# Substitutions in a minibinder for a HIT family protein

The target is a HIT family protein from the Rhizobium/Agrobacterium group.

Target sequence: MNFEDDCIFCRITSRRSPALIVYESTHFICFFPIKPDVYGHILIVSRNHYPDLEHSPPDIGSDLFATVRTLFDRCRKRIQATGFNLLAANGTSAGQSVDHLHFHFLPRLDNDGLDAWPVFPSISPNLTELFELLSGQDGDA

Starting binder: SSKETLEEAKKNLEENFEEFKKKYPKAAKEYIELEKELGGGGIYIASKLSRKYGIKNIEKYIFL

Structure prediction before any mutation:
């Protein structure tokens, strides 16, 4: 069963906890956080409890991008957004704190004074070695 | 109505934040300090404190 009673996202997507739901798709329910980070911040949350992207259905990605296009079109036309950031954290090392597939949709307005990009320190990898490690066909290992 | 839904969700978040302070007092104290220092940053703070204190579903307490 793809429902966890102690998961706040499961409770919202099943209407057991209240939320302002602004859009729904085949795989996603989109609603406002009570404490947003930006004007128009929307959580895009999978209807079913998939712990991460790897455990989701193969067609979920096309539905995600259709959902994002719809939300951005609305934000562009209705709140004068000119761009958006789409943030995901998949896995503990990326900071995933809820094991329920979700994305942050952050509309951006011209001159909003915000920066969604962290500062990463410089690294100097051996790119040829890394390329050889990552670019082989699946199943060659 | 949407106004009633919002007020119910806000009330739930207030109750959940009181639970947060009781269950994870160090994390709640750090959340208050970080939010004040940063003037926001909910996504960042949720990620940081979840990892630091091993808190699942921290979003329930902070912004849901």
């Amino acid at each position: 069963m793809n429902f966890e009673d102690d998961c706040i996202f499961c409770r919202i997507t099943s209407r057991r906890s209240p939320a302002l739901i602004v859009y729904e798709s085949t795989h996603f329910i989109c609603f406002f956080p009570i404490k947003p980070d930006v004007y128009g911040h929307i959580l895009i949350v999978s209807r079913n409890h998939y712990p991460d992207l790897e455990h989701s259905p193969p067609d979920i990605g096309s539905d995600l991008f259709a959902t994002v296009r719809t939300l951005f079109d609305r934000c562009r036309k209705r709140i004068q957004a000119t761009g958006f950031n789409l943030l995901a954290a998949n896995g503990t090392s990326a900071g995933q704190s809820v094991d329920h597939l979700h994305f942050h949709f952050l509309p951006r307005l011209d001159n909003d004074g915000l920066d969604a990009w962290p500062v990463f320190p410089s690294i100097s990898p051996n790119l040829t070695e890394l390329f050889e490690l990552l670019s082989g066909q699946d199943g060659d290992a | 109505s949407s106004k009633e839904t919002l007020e119910e969700a806000k009330k739930n978040l207030e109750e959940n934040f009181e639970e947060f302070k009781k269950k994870y007092p160090k994390a709640a104290k750090e959340y208050i300090e970080l939010e004040k220092e940063l003037g926001g940053g909910g996504i960042y703070i949720a990620s940081k404190l979840s990892r630091k204190y091993g808190i699942k579903n921290i979003e329930k307490y902070i912004f849901l």

Every structure and binding outcome here is a computational prediction, and none comes from an assay.

## p.Ile62Val

Is the p.Ile62Val variant a better binder than the starting design?

Prediction: No, they are on par. In the binder's fourth helix, isoleucine and valine both merely graze target Lys35, so the missing carbon probably does little at the interface. The starting design remains the running best.

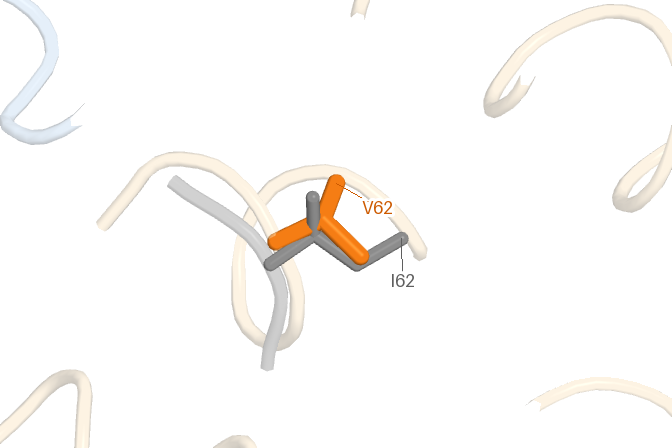
Close-up of p.Ile62Val, with the old side chain gray and the new one orange; target residues, blue in these close-ups, are too distant to appear here. Throughout, dashed lines are the polar contacts of just the one model drawn; the discussion ignores those that don't recur across predictions.

## p.Glu8Asp

Does p.Glu8Asp, in the first helix, improve binding?

Prediction: No, binding is neither better nor worse. Aspartate keeps glutamate's charge and still rests against target Pro18, suggesting that the extra length is dispensable. Glu8 stays.

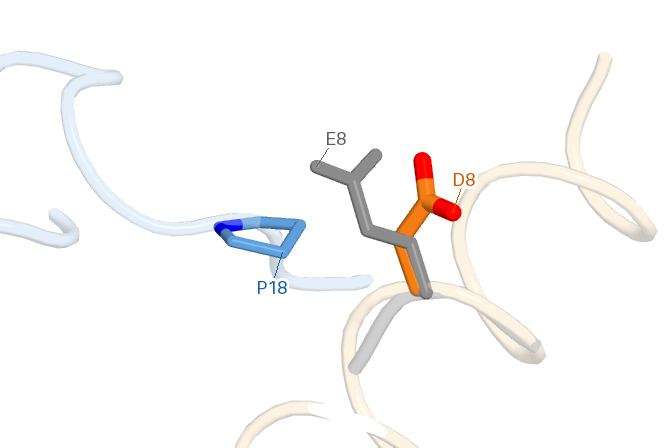
Close-up of p.Glu8Asp with target Pro18.

## p.Asn57Lys

How would p.Asn57Lys change engagement with the target?

Prediction: It weakens engagement. Asn57, in the loop before the fourth helix, hydrogen-bonds to the backbone of target Asp6. Lysine replaces this with a salt bridge to Asp6 and keeps the backbone bond to target Ser97, while binder Ser50 loses contact with that serine. An exposed charge pair may be poor compensation for a well-placed amide. Asn57 stays.

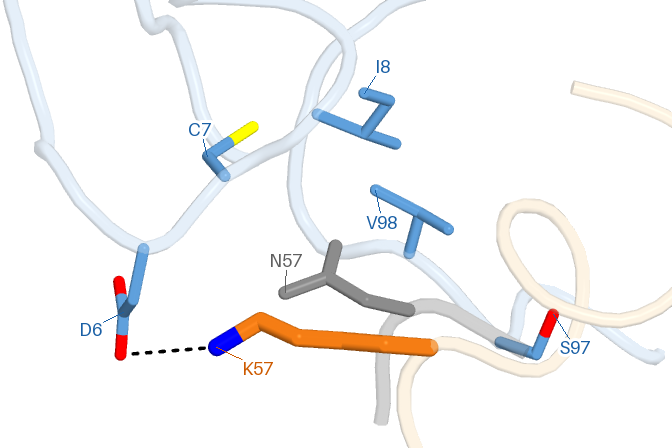
Close-up of p.Asn57Lys with target Asp6, Ile8 and Ser97.

## p.Leu6Ala

If we make p.Leu6Ala, do we lose affinity?

Prediction: Yes, modelled affinity falls. Both side chains touch target Leu20 from the first helix, but alanine presumably buries less of its hydrophobic surface. Binder Phe63 also loses contact with target Lys35. Leu6 is retained.

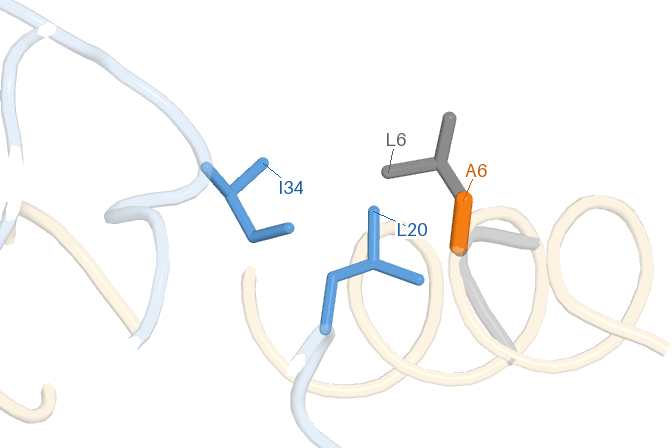
Close-up of p.Leu6Ala with target Leu20 and Ile34.

## p.Ile43Thr

With p.Ile43Thr, is binding tightened or loosened?

Prediction: Seemingly neither. Ile43, in the third helix, nestles against target Asp37, His41, His104 and Leu106, and its backbone bonds to Asp37. Threonine gives up the packing but adds another hydrogen bond to Asp37, while binder Gly42 loses its own. The gain and losses appear to balance, and Ile43 stays.

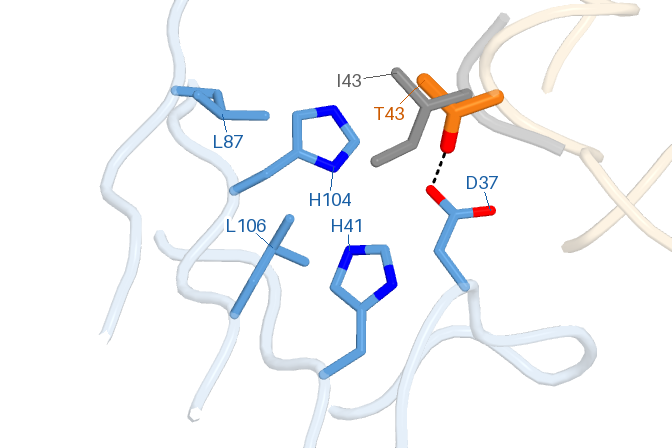
Close-up of p.Ile43Thr with target Asp37, His41, His104 and Leu106.

## p.Glu59Arg

Is the p.Glu59Arg variant a better binder than the running best?

Prediction: No, it is a far poorer binder. Glu59, in the fourth helix, hydrogen-bonds to target Ser97 and leans on Val98. Arginine touches both but loses the bond, and binder Leu64 leaves target Phe31. The larger, oppositely charged side chain may fit badly in this particular design, though the contacts hardly explain so large a drop. Glu59 stays.

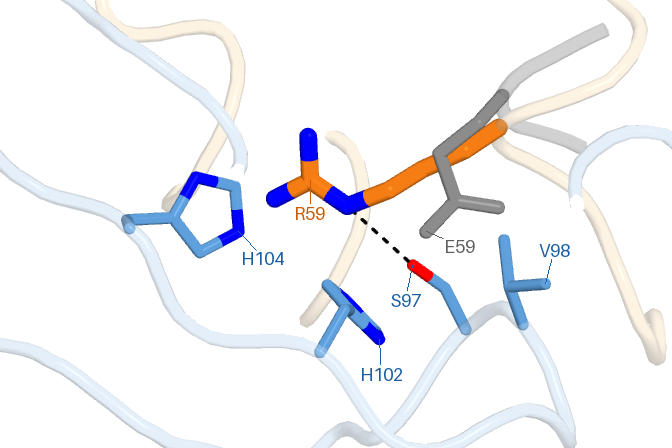
Close-up of p.Glu59Arg with target Ser97, Val98, His102 and His104.

## p.Ala9Gly

Does p.Ala9Gly represent an improvement in binding?

Prediction: No, binding is about the same. Alanine's methyl group meets target Pro18 and Ile34 from the first helix, whereas glycine scarcely reaches them. New hydrogen bonds to target Lys35, from binder Tyr31 and the Phe63 backbone, may offset the loss. Ala9 stays.

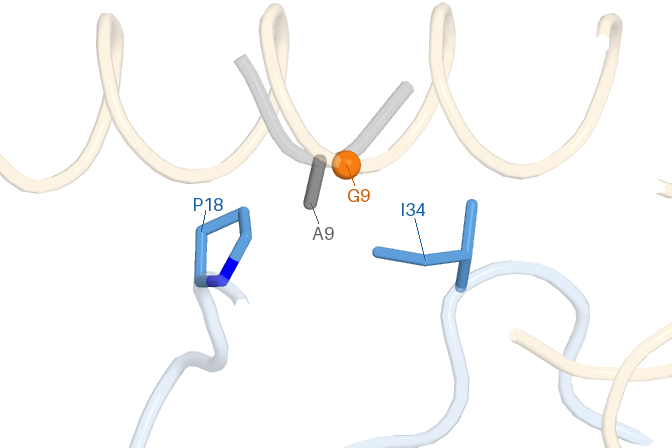
Close-up of p.Ala9Gly with target Pro18 and Ile34.

## p.Phe63Leu

How would p.Phe63Leu, at the end of the fourth helix, change engagement?

Prediction: It strengthens engagement. Phenylalanine lies against target Pro33 and Lys35 and makes a backbone hydrogen bond with Ile34. Leucine sheds that packing but bonds through its backbone to both Ile34 and Lys35, and binder Tyr31 also bonds to Lys35.

The smaller side chain may let the main chain settle more comfortably. The same new bonds bring no net gain with p.Ala9Gly, however, so they may be only part of the explanation. This variant becomes the running best.

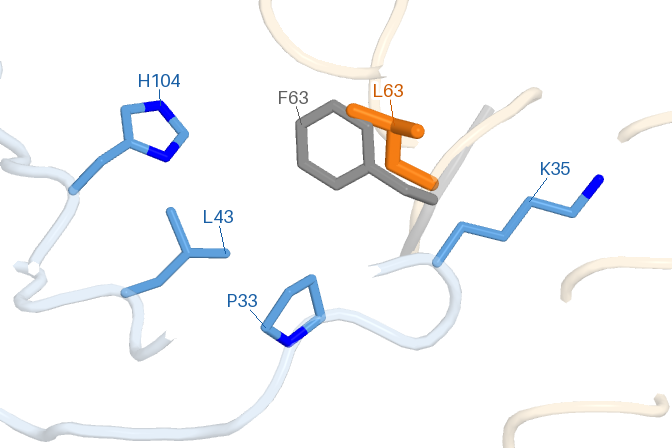
Close-up of p.Phe63Leu with target Pro33, Lys35, Leu43 and His104.

## p.Leu13Tyr

If we now make p.Leu13Tyr, do we lose affinity?

Prediction: Yes, computed affinity falls. Like leucine, tyrosine contacts target Ile34 and Lys35 from the first helix. But Lys35 loses its hydrogen bond with binder Tyr31 and its salt bridge with binder Glu35, suggesting that the ring disturbs its surroundings. Leu13 stays.

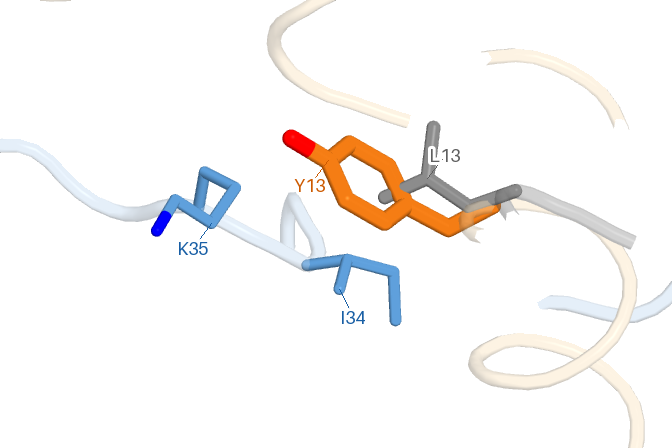
Close-up of p.Leu13Tyr with target Ile34 and Lys35.

## p.Thr5Tyr

With p.Thr5Tyr, is binding tightened or loosened?

Prediction: Loosened, by the look of it. Threonine, early in the first helix, sits snugly against target Pro18, Ala19 and Leu20. Tyrosine only skims them, probably because its ring cannot occupy the same small space. Thr5 is retained.

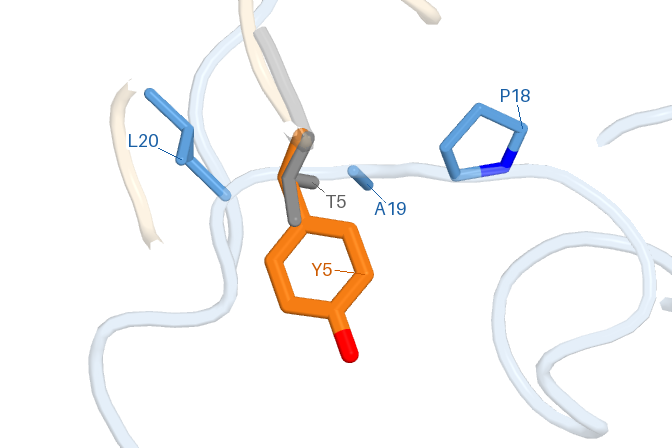
Close-up of p.Thr5Tyr with target Pro18, Ala19 and Leu20.

## p.Glu59Arg with Leu63 in place

Does p.Glu59Arg make a better binder now that the running best carries Leu63?

Prediction: No, they are on par. Arginine again loses the hydrogen bond to target Ser97 and keeps contact with Val98. This time binder Ser50 bonds to the backbone of target Gln96, and binder Lys56 trades its salt bridge with target Asp99 for a backbone bond. These adjustments may compensate, so the cost of arginine seems to depend on the surrounding design. Glu59 stays.

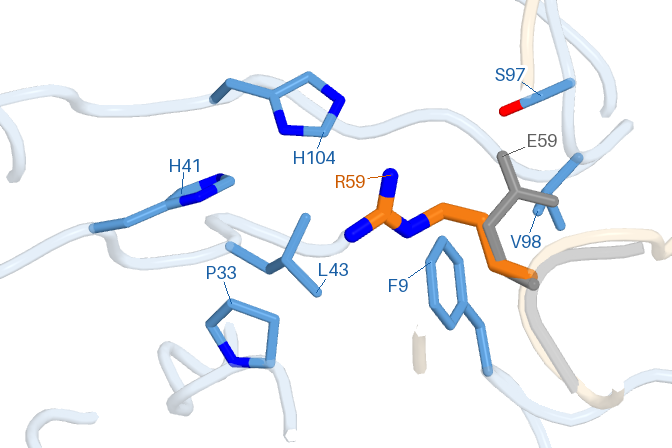
Close-up of p.Glu59Arg with target residues including Ser97, Val98 and His104.

## p.Lys56Phe

Does p.Lys56Phe improve binding?

Prediction: No, it is a regression. Lys56 reaches from the loop to form a salt bridge with target Asp99. Phenylalanine cannot pair with that charge and only brushes target Ser97, apparently offering nothing in exchange. Lys56 stays.

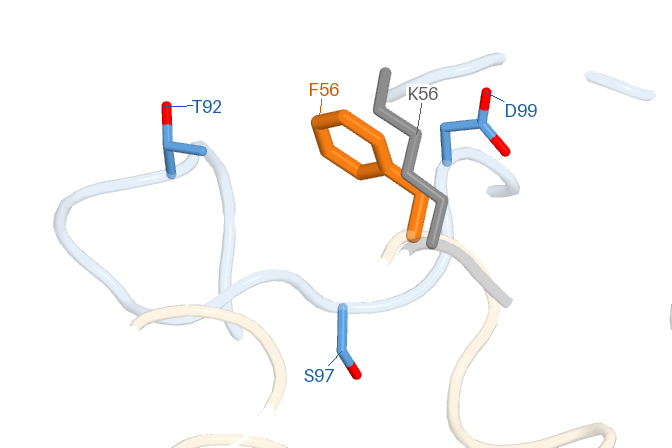
Close-up of p.Lys56Phe with target Thr92, Ser97 and Asp99.

## p.Ser47Glu

How would p.Ser47Glu change engagement?

Prediction: It weakens engagement greatly. In the running best, this third-helix serine lies just within reach of target Gly95. Glutamate presses against that glycine, and the salt bridge from binder Lys56 to target Asp99 disappears. A longer, charged side chain is probably hard to accommodate so near the target's backbone. Ser47 stays.

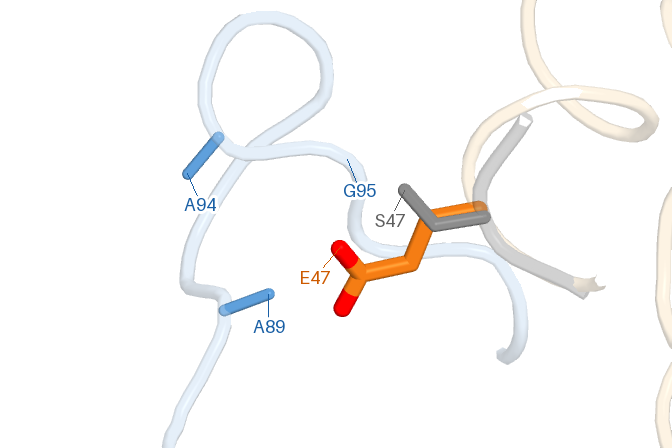
Close-up of p.Ser47Glu with target Ala89, Ala94 and Gly95.

## p.Ser50Pro

If we make p.Ser50Pro, do we lose affinity?

Prediction: Yes, expected affinity drops. Both residues touch target Ser97, and with proline the backbones of binder Ile55, Asn57 and Ile58 gain bonds to it. Yet binder Glu59 loses its bond to that serine, and binder Lys56 its salt bridge to target Asp99. Proline lacks a backbone NH and may distort the third helix. Ser50 stays.

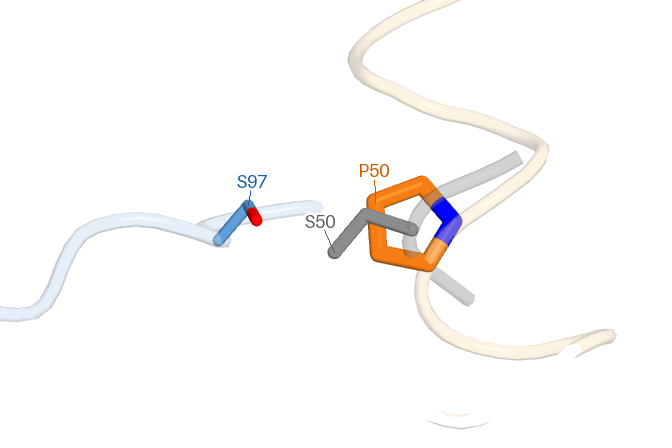
Close-up of p.Ser50Pro with target Ser97.

## p.Leu13Trp

With p.Leu13Trp, is binding tightened or loosened?

Prediction: Loosened, it seems. Tryptophan preserves leucine's contacts with target Ile34 and Lys35 but, like tyrosine, costs Lys35 its links to binder Tyr31 and Glu35. Both variants gain bonds from binder Glu59 to target His102 and His104, without recovering the loss. Large rings seem unsuited to this spot, and Leu13 stays.

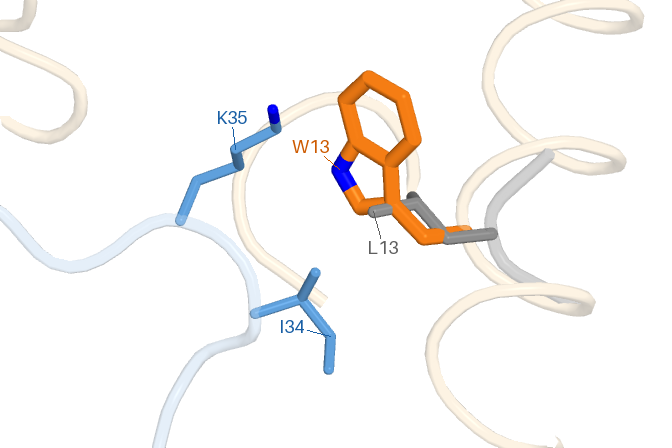
Close-up of p.Leu13Trp with target Ile34 and Lys35.

## p.Ile43Lys

Is the p.Ile43Lys variant a better binder than the running best?

Prediction: No, it is a poorer one. Of isoleucine's contacts, lysine keeps only target His104, and the backbones of binder residues 42 and 43 both lose their bonds to target Asp37. Threonine makes up for lost packing with a new bond, whereas this long, charged chain apparently finds no substitute. Ile43 stays.

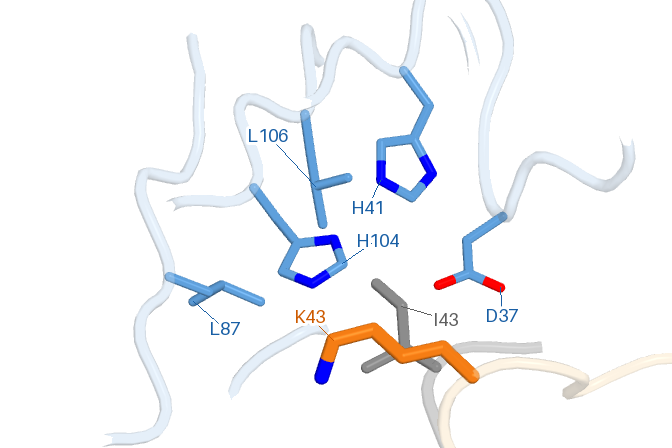
Close-up of p.Ile43Lys with target Asp37, His41, His104 and Leu106.

## p.Asn57Gln

Does p.Asn57Gln represent an improvement in binding?

Prediction: Yes, an improvement. Glutamine keeps asparagine's bonds to target Asp6 and Ser97, adds one to the backbone of target Ile8, and rests against target Val98. Binder Ser50 and the backbones of residues 55, 57 and 58 also gain bonds to Ser97. The extra methylene probably gives the neutral amide a better reach, while lysine's result suggests that length alone is insufficient. This variant becomes the running best.

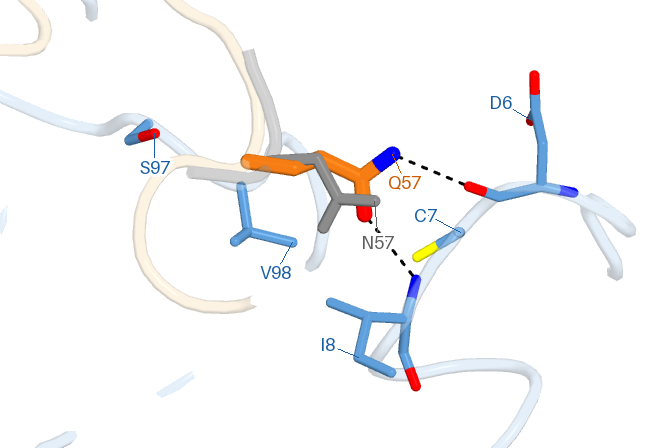
Close-up of p.Asn57Gln with target Asp6, Ile8, Ser97 and Val98.

## The final design: p.Asn57Gln/p.Phe63Leu

The best design overall carries these two substitutions. It is predicted to bind far better than the starting design, with a confidently modelled interface.

Final binder: SSKETLEEAKKNLEENFEEFKKKYPKAAKEYIELEKELGGGGIYIASKLSRKYGIKQIEKYILL

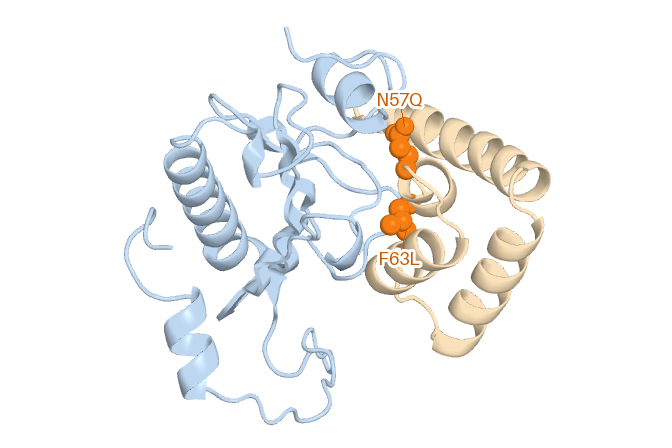
The final complex, with the target pale blue, the binder pale orange and the side chains that differ from the start as orange spheres.

## What this target wants from a binder

The predictions favor a binder loop and fourth helix rich in hydrogen bonds. Glutamine at 57 links the backbone of target Asp6 and Ile8 to the region around Ser97, while leucine at 63 bonds through its backbone to target Ile34 and Lys35. Lysine at 56 pairs with target Asp99, and glutamate is the safer choice at 59. Binder Leu64, never varied, covers target Ile8, Phe9 and Pro33.

In the first helix, they favor compact threonine at 5 and leucine at 6 and 13, facing target Pro18 to Leu20, Ile34 and Lys35. The third helix does well with isoleucine or threonine at 43, beside target Asp37, and small serines at 47 and 50. Positions 8, 9 and 62 tolerate modest shortening.

The models disfavor aromatic rings at binder positions 5, 13 and 56, alanine at 6, lysine at 43 or 57, proline at 50 and especially glutamate at 47. Arginine at 59 is neutral in one design and very costly in another, so each substitution is best judged in the binder that will carry it.